The target was a BioF2-like acetyltransferase domain-containing protein from Gilliamella.

Target sequence: MRRKNQITVHCYNKNNRSELMFFYDLYLKTMKKVNANYCISLPLIEDLLNDERNAELYFAYYNGKIVSGSIILKSKNNIFYWINASDSVSLKFKPNHKVLSHIITKYSDIDYINLGGSHSDTLRQFKKTWVAKDFKYYVFEKAF

Starting minibinder sequence: MTKMEIIQNLLTGLAEVGNYKAMRELLDFGIDHAKKYASEDADIEELDKEFDEYMARVLKIIEEAKAAQAS

Backbone model:
């Protein structure tokens, strides 16, 4: 590839609701691929995101298009990496790694970040490198 | 089901019923529980019991909220 691959990351802005709609389509595709028994509704996600104290949605862009999105849940002292959805073709550019790094950097002064679990071995290993750096970052993959 | 999977399911349930305060409290419980579990002197049996009891209380909150919304 002659062009440099560039993933940019930004937080969802409620004034640009079309981005939420693109994410939700991506989410439904992702849940179908993993044969999920349950999908969170769009109205629920929208209501949850109305207050940034409770949740935020982050997008990864590649070539002007959303290729990944992640929702974090928030408390005063805690961030939880709750939901992610990615375009399968774009996974080779590691958009979820970029989104997670962005969130960790943005919340560098928070007490704890729960990185959640993952079915993806590549993303799981990336999360474990953060866990190895500091107790602040953790993954609940084993029974406590 | 792992403790993480249980917490994720209950966080989703609390969000579904709009109890964002309880959602944030469950997040904080998870951190506090993990810190206790990592302690050298951890009483694993007691901590597992504490976890189960807390999750049962959260589930009850969700079910009661759903019942009230259905009325």
């Amino acid at each position: 590839m002659r062009r440099k691959n560039q993933i940019t990351v930004h937080c969802y802005n409620k004034n640009n609701r079309s981005e939420l709609m693109f994410f939700y389509d991506l989410y439904l595709k992702t849940m179908k691929k993993v044969n999920a028994n349950y999908c969170i509704s769009l109205p629920l996600i929208e209501d949850l995101l109305n207050d940034e104290r409770n949740a935020e949605l982050y997008f990864a862009y590649y070539n002007g298009k959303i290729v990944s999105g992640s929702i974090i849940l928030k408390s005063k002292n805690n961030i939880f990496y709750w939901i992610n959805a990615s375009d399968s073709v774009s996974l080779k550019f590691k958009p979820n790694h970029k989104v997670l790094s962005h969130i960790i950097t943005k919340y560098s002064d928070i007490d704890y970040i729960n990185l959640g679990g993952s079915h993806s071995d590549t993303l799981r290993q990336f999360k474990k490198t953060w866990v190895a750096k500091d107790f602040k970052y953790y993954v609940f993959e084993k029974a406590f | 089901m792992t403790k993480m999977e249980i917490i994720q399911n209950l966080l989703t349930g609390l969000a579904e019923v709009g109890n964002y305060k309880a959602m944030r409290e469950l997040l904080d419980f998870g951190i506090d529980h993990a810190k206790k579990y990592a302690s050298e002197d951890a009483d694993i049996e007691e901590l597992d019991k504490e976890f189960d009891e807390y999750m049962a209380r959260v589930l009850k909150i969700i079910e009661e909220a759903k019942a009230a919304q259905a009325s």

All structures were computer models, and all effects on binding were predicted from them rather than measured.

The first step applied M4F+Q8I+D28L+I31L to the starting binder, the initial parent sequence. In its first helix, Met4 lay against target Phe80, Gly116 and Phe140, and Gln8 against Phe80. In its second, Asp28 hydrogen-bonded to target Ser75, and Ile31 touched Asn78, Tyr112 and Tyr138. In this variant, predicted recognition of the target was far poorer, and the parent sequence was kept. The complex could not be modelled reliably, and no single substitution could be blamed.

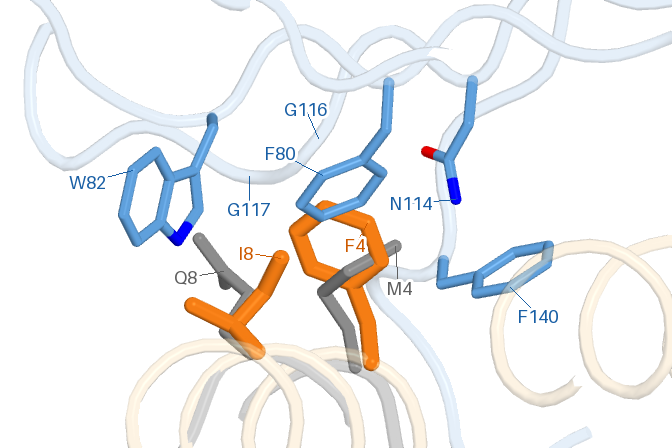
M4F+Q8I overlaid on the parent pose near target Phe80, Trp82 and Phe140, with old side chains gray, new ones orange and target residues blue. These views use one predicted model apiece and draw its polar contacts as dashes; the text goes by what most predictions agree on, which may be fewer bonds.

The next step, M23T+D28L, replaced Asp28 along with Met23, a second-helix residue resting on target Leu48, Asn54 and Leu73. Under these substitutions, the computed affinity fell steeply, and they were dropped. No dependable binding mode emerged, so the loss of either a nonpolar contact or the bond to target Ser75 remained only a possible cause.

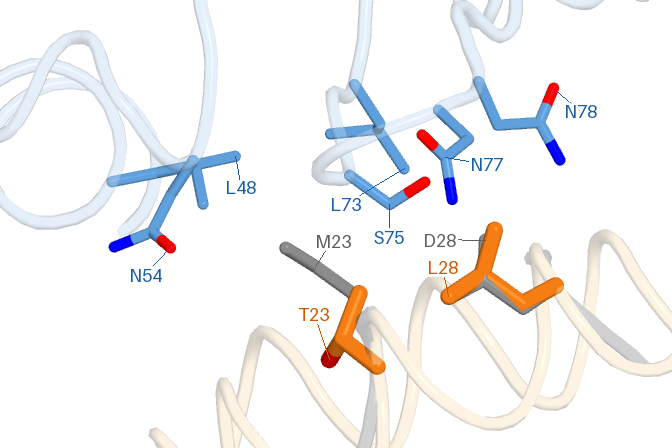
M23T+D28L overlaid on the parent pose near target Leu48, Asn54, Leu73 and Ser75.

K3T+M23Q altered the same methionine together with binder Lys3, which touched target Phe144. When this pair was introduced, binding was predicted to weaken, and the parent sequence stood. The variant's placement was uncertain. Like threonine, glutamine may have been too polar for the target leucines, but neither was tested alone.

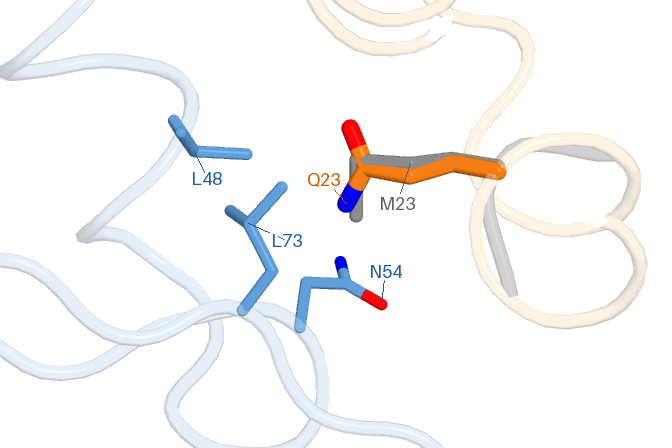
M23Q with target Leu48, Asn54 and Leu73.

I31A+H33M changed the second helix, where Ile31 met target Asn78, Tyr112 and Tyr138, and His33 met Phe144. As far as predicted binding went, the pair was beneficial, and the variant became the parent sequence. Ala31 kept only the contact with target Tyr112, while Met33 still reached Phe144. Elsewhere, binder Tyr20, Ala34 and Ala38 gained packing against target Asp47, Tyr138 and Phe135, respectively. A smaller residue at position 31 may have let the helix settle closer, although its effect could not be separated from that of Met33.

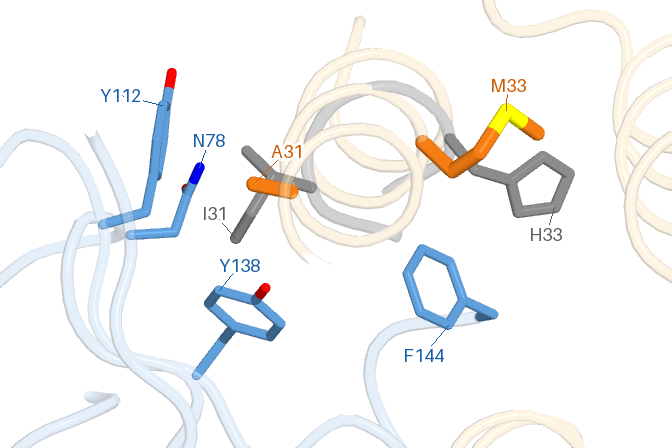
I31A+H33M with target Asn78, Tyr112, Tyr138 and Phe144.

A15V enlarged a first-helix alanine that touched target Leu48. The computed verdict for binding was a large improvement, and the substitution was carried forward. Val15 reached both Leu48 and Trp82 of the target, suggesting that its branched side chain filled a hydrophobic space that alanine had left open. Binder Gln8 and Tyr20 gained hydrogen bonds to the backbones of target Trp82 and Leu48, respectively, and binder Arg24 no longer sat near the like charge of target Arg53. Packing was lost between binder Tyr20 and target Asp47, and between binder Met23 and target Leu48.

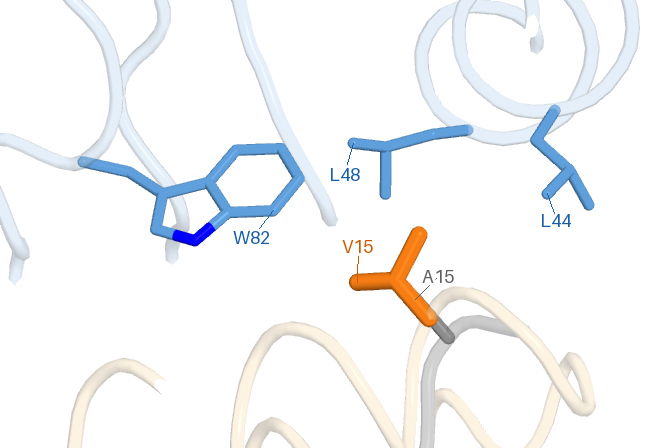
A15V with target Leu44, Leu48 and Trp82.

E16I replaced the neighbouring glutamate, which hydrogen-bonded to target Tyr38 and lay against both that residue and Leu44. The predicted affinity registered as essentially flat, and the parent sequence was retained. Ile16 touched the same residues without the hydrogen bond. Either that bond contributed little or nonpolar contact made up for it.

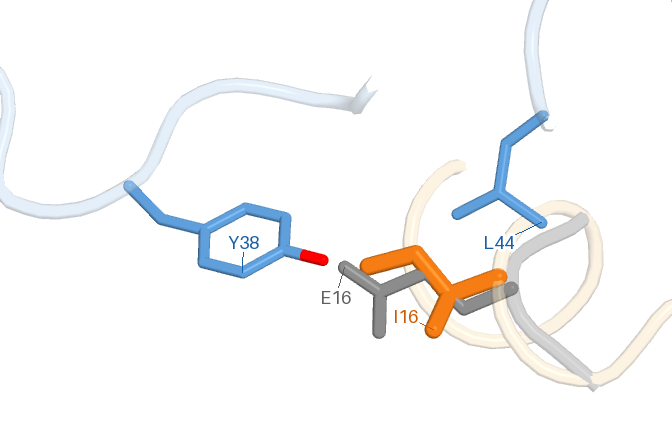
E16I with target Tyr38 and Leu44.

L27F concerned the middle of the second helix, where Leu27 nestled among target Leu73, Lys74, Ser75 and Phe80. In the L27F variant, modelled recognition of the target was much poorer, so leucine stayed. Phe27 touched target Lys74, Asn78 and Phe80 but no longer Leu73 or Ser75. Binder Gln8 lost its bond to the target backbone, and Ala31 and Ala38 lost their contacts with target Tyr112 and Phe135. The ring was probably too bulky for the site and disturbed the seating of both helices.

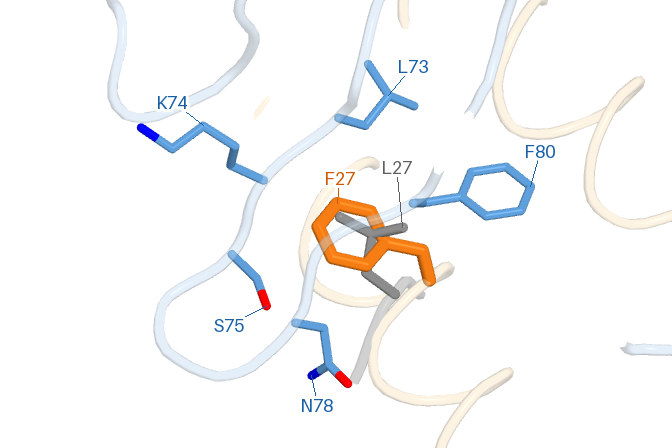
L27F with target Leu73, Lys74, Ser75, Asn78 and Phe80.

L27Y+D28T changed that leucine along with Asp28, which by then hydrogen-bonded to target Ser75 and Asn78. Under this pair, the expected affinity dropped sharply, and neither substitution was kept. No trustworthy pose was obtained. The result was consistent with a poor fit for rings at position 27, though removing the aspartate could also have accounted for it.

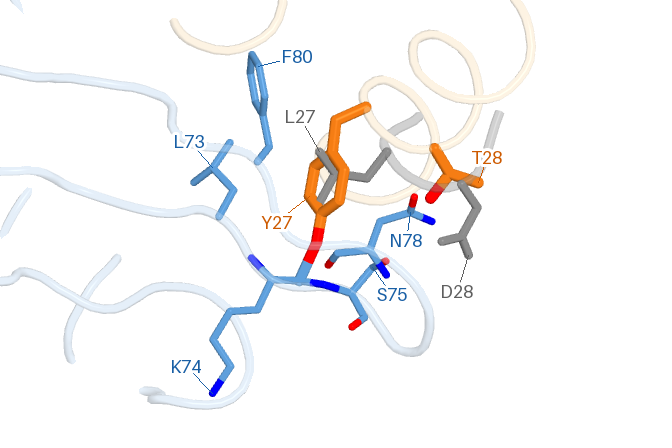
L27Y+D28T with target Leu73, Lys74, Ser75, Asn78 and Phe80.

The following step combined T2I+L11K+D28A+A31L. Binder Thr2, in a loop, had no persistent partner, whereas Leu11 lay on target Leu73 and Phe80, Asp28 bonded to Ser75 and Asn78, and Ala31 touched Tyr112. When these substitutions were introduced, binding was predicted to weaken greatly, and the parent sequence was unchanged. The binder could not be placed with confidence. A lysine facing hydrophobic residues, lost hydrogen bonds and renewed bulk at position 31 were all plausible causes.

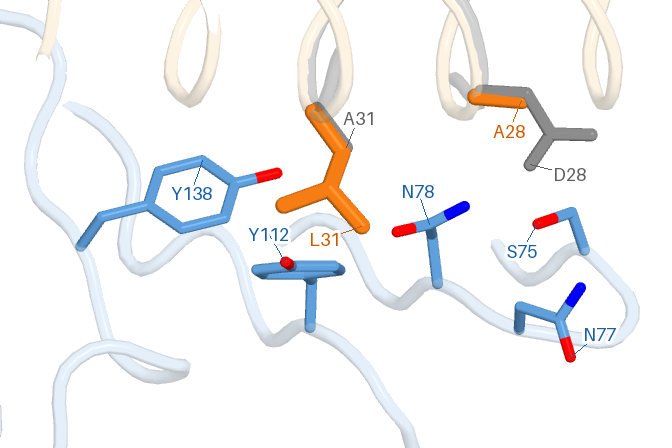
D28A+A31L overlaid on the parent pose near target Ser75, Asn78, Tyr112 and Tyr138.

M4N+T12D+L27I+G30T involved both helices. Binder Met4 contacted target Phe80, Gly116 and Phe140, while Thr12 touched Ile40 and Trp82 and hydrogen-bonded to the latter. Binder Leu27 occupied its site beside target Leu73 and Phe80, and Gly30 only grazed Tyr138 and Phe140. As far as computed binding went, the set was beneficial, and it entered the parent sequence.

Asn4 hydrogen-bonded to target Asn114 and lay against Val139 and Phe140, bonding to the Phe140 backbone through both its side chain and its main chain. Asp12 preserved the threonine's interactions, Ile27 added target Asn78 to the leucine's contacts, and Thr30 hydrogen-bonded to target Tyr138. Binder Thr2, Lys3 and Ile7 gained contacts with target Glu141, Phe140 and Phe80, respectively, while binder Gln8 parted from Phe80. Better anchoring along target residues 138 to 141 may have explained the gain, but no substitution could be credited individually.

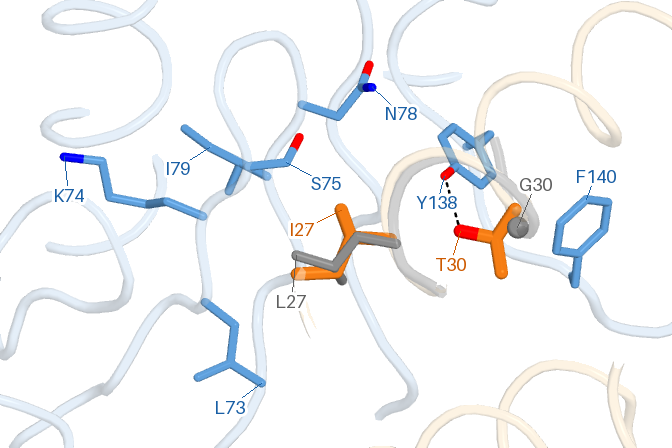
L27I+G30T with target Leu73, Lys74, Ser75, Asn78, Tyr138 and Phe140.

I27A shortened the new isoleucine, which contacted target Leu73, Lys74, Ser75, Asn78 and Phe80. The predicted verdict for binding was severe impairment, and isoleucine was kept. Ala27 merely brushed target Ser75, Asn78 and Tyr138. Binder Asp28 exchanged its bond to target Asn78 for one to the Asn77 backbone, and binder Met23 regained target Leu48. Alanine presumably underfilled a site that phenylalanine had overfilled.

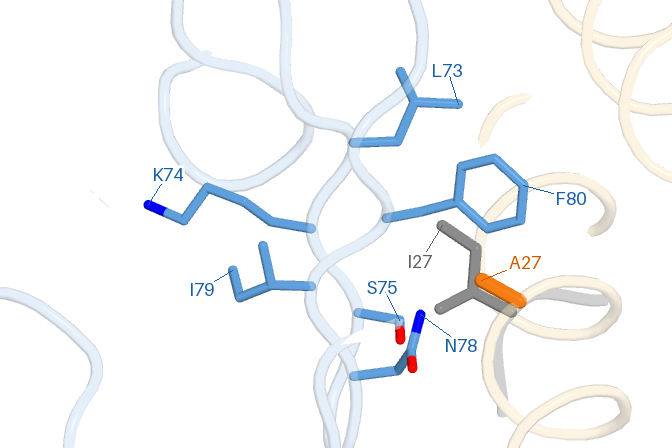
I27A with target Leu73, Lys74, Ser75, Asn78 and Phe80.

K3M+T30K replaced binder Lys3, now resting on target Phe140, and Thr30, the hydrogen-bond partner of target Tyr138. In this variant, predicted recognition was far poorer, and the pair was set aside. Met3 made no lasting contact, and Lys30 only skimmed target Asn114. Binder Thr2 lost target Glu141, while Asn4 gained Gly116 but lost Val139 and its main-chain pairing with Phe140. Either substitution could have loosened the hold on this stretch of the target.

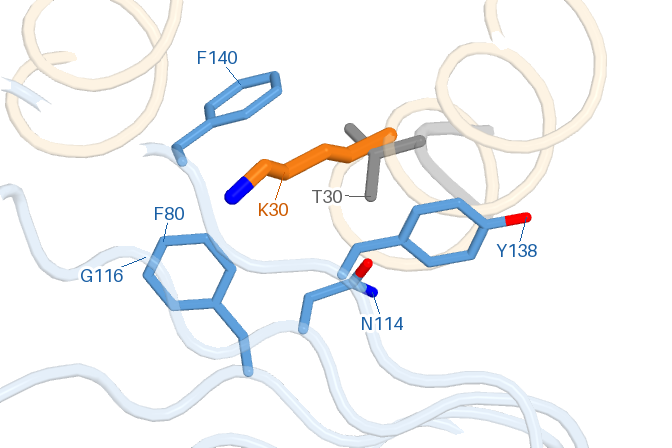
T30K with target Asn114, Tyr138 and Phe140.

L11P exchanged the first-helix leucine that lay on target Leu73 and Phe80. When proline was introduced, binding was expected to weaken markedly, and the parent sequence remained. Pro11 touched only Phe80. Binder Thr2 and Lys3 lost their contacts with target Glu141 and Phe140, and Asn4 its bond to Asn114, although binder Thr30 gained Phe140. Proline lacks the amide hydrogen needed within a helix, so it probably distorted the binder's amino-terminal end as well as reducing hydrophobic contact.

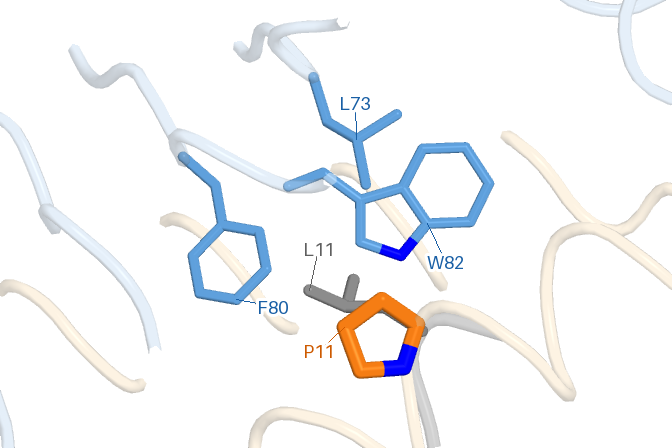
L11P with target Leu73, Phe80 and Trp82.

Another step combined N4L+I27H+D28N+A38V. Binder Asn4 bonded to target Asn114 and Phe140, Ile27 filled the site beside Leu73 and Phe80, Asp28 bonded to Ser75 and Asn78, and Ala38 lay just within reach of Phe135. As far as modelled binding went, the combination was highly detrimental, and it was not adopted. Without a reliable structure, the contacts offered no explanation.

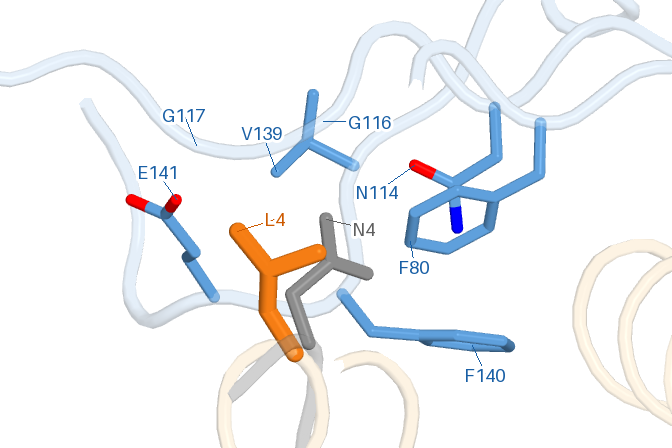
N4L overlaid on the parent pose near target Asn114, Val139 and Phe140.

L11F+I27E altered Leu11 and Ile27, which met target Leu73 and Phe80 from different helices of the binder. The computed verdict for binding was strong impairment, leaving the parent sequence in place. Phe11 kept the leucine's partners. Glu27 touched target Lys74 and Ser75 and hydrogen-bonded to the Lys74 backbone, but gave up Leu73, Asn78 and Phe80. Binder Asn4 and Tyr20 lost bonds to the target backbone, and Glu16 its packing against target Tyr38. A carboxylate was probably ill suited to this partly hydrophobic site, though a contribution from Phe11 could not be excluded.

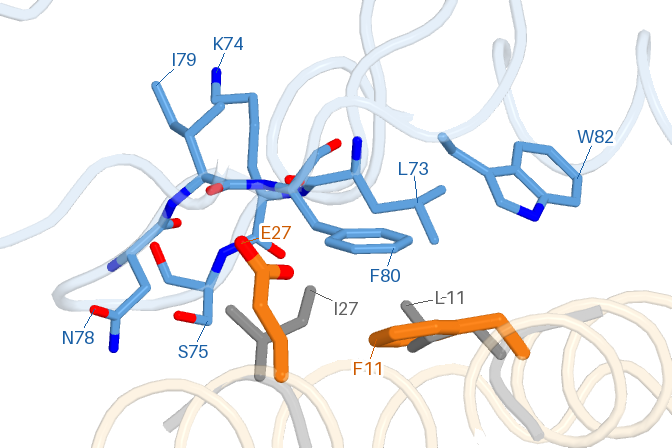
L11F+I27E with target Leu73, Lys74, Ser75, Phe80 and Trp82.

D28I replaced only the aspartate that hydrogen-bonded to target Ser75 and Asn78. The predicted affinity registered a steep fall, and the aspartate was retained. Ile28 rested against target Ser75 and Lys76, but its side chain could form no hydrogen bonds. Binder Tyr20 also lost its bond to the backbone of target Leu48, and Ala31 its contact with target Asn78. Nonpolar contact apparently could not replace the polar interactions here, which may also have affected the earlier variants lacking Asp28.

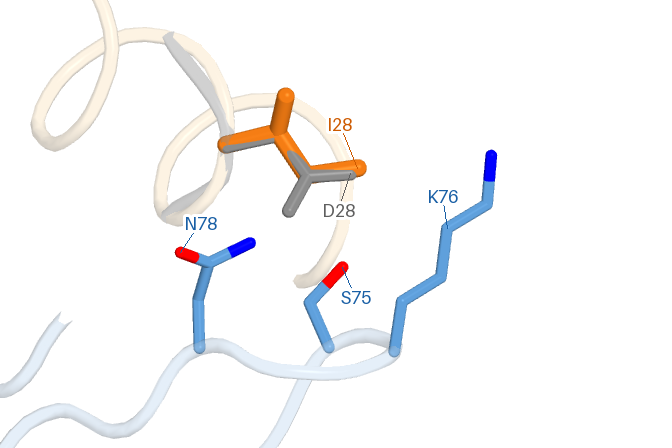
D28I with target Ser75, Lys76 and Asn78.

The best design overall carried M4N+T12D+A15V+L27I+G30T+I31A+H33M. Its interface was modelled with confidence, and it was predicted to bind far better than the starting binder.

Final sequence: MTKNEIIQNLLDGLVEVGNYKAMRELIDFTADMAKKYASEDADIEELDKEFDEYMARVLKIIEEAKAAQAS

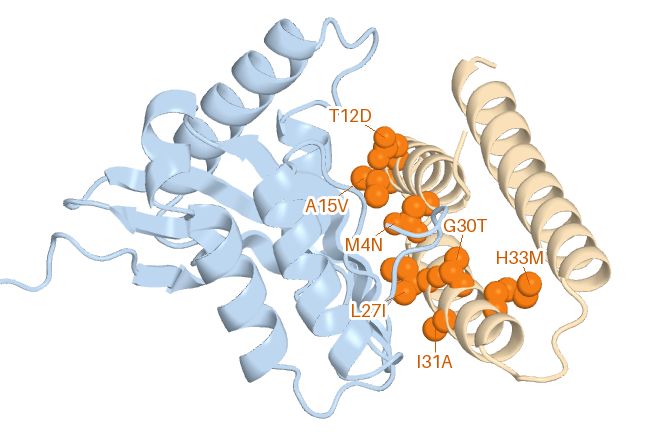
The whole final complex, with the target pale blue, the binder pale orange and the side chains that differ from the start as orange spheres.

Taken together, the predictions favored a binder that presented well-fitted aliphatic side chains to target Leu48, Leu73, Phe80 and Trp82. The clearest cases were valine rather than alanine at position 15, leucine at 11, and isoleucine or leucine at 27, with weaker evidence for methionine at 23. Beside this hydrophobic centre, they favored aspartate at 28, hydrogen-bonded to target Ser75 and Asn78. Hydrogen-bonding Asn4 and Thr30 and a small Ala31 appeared to suit the target surface around Tyr112, Asn114, Tyr138 and Phe140, although their support came only from combined substitutions. Position 16 accepted either glutamate or isoleucine. The predictions disfavored proline at 11, a hydrophobic replacement for Asp28, and a very small, aromatic or, less certainly, charged side chain at 27.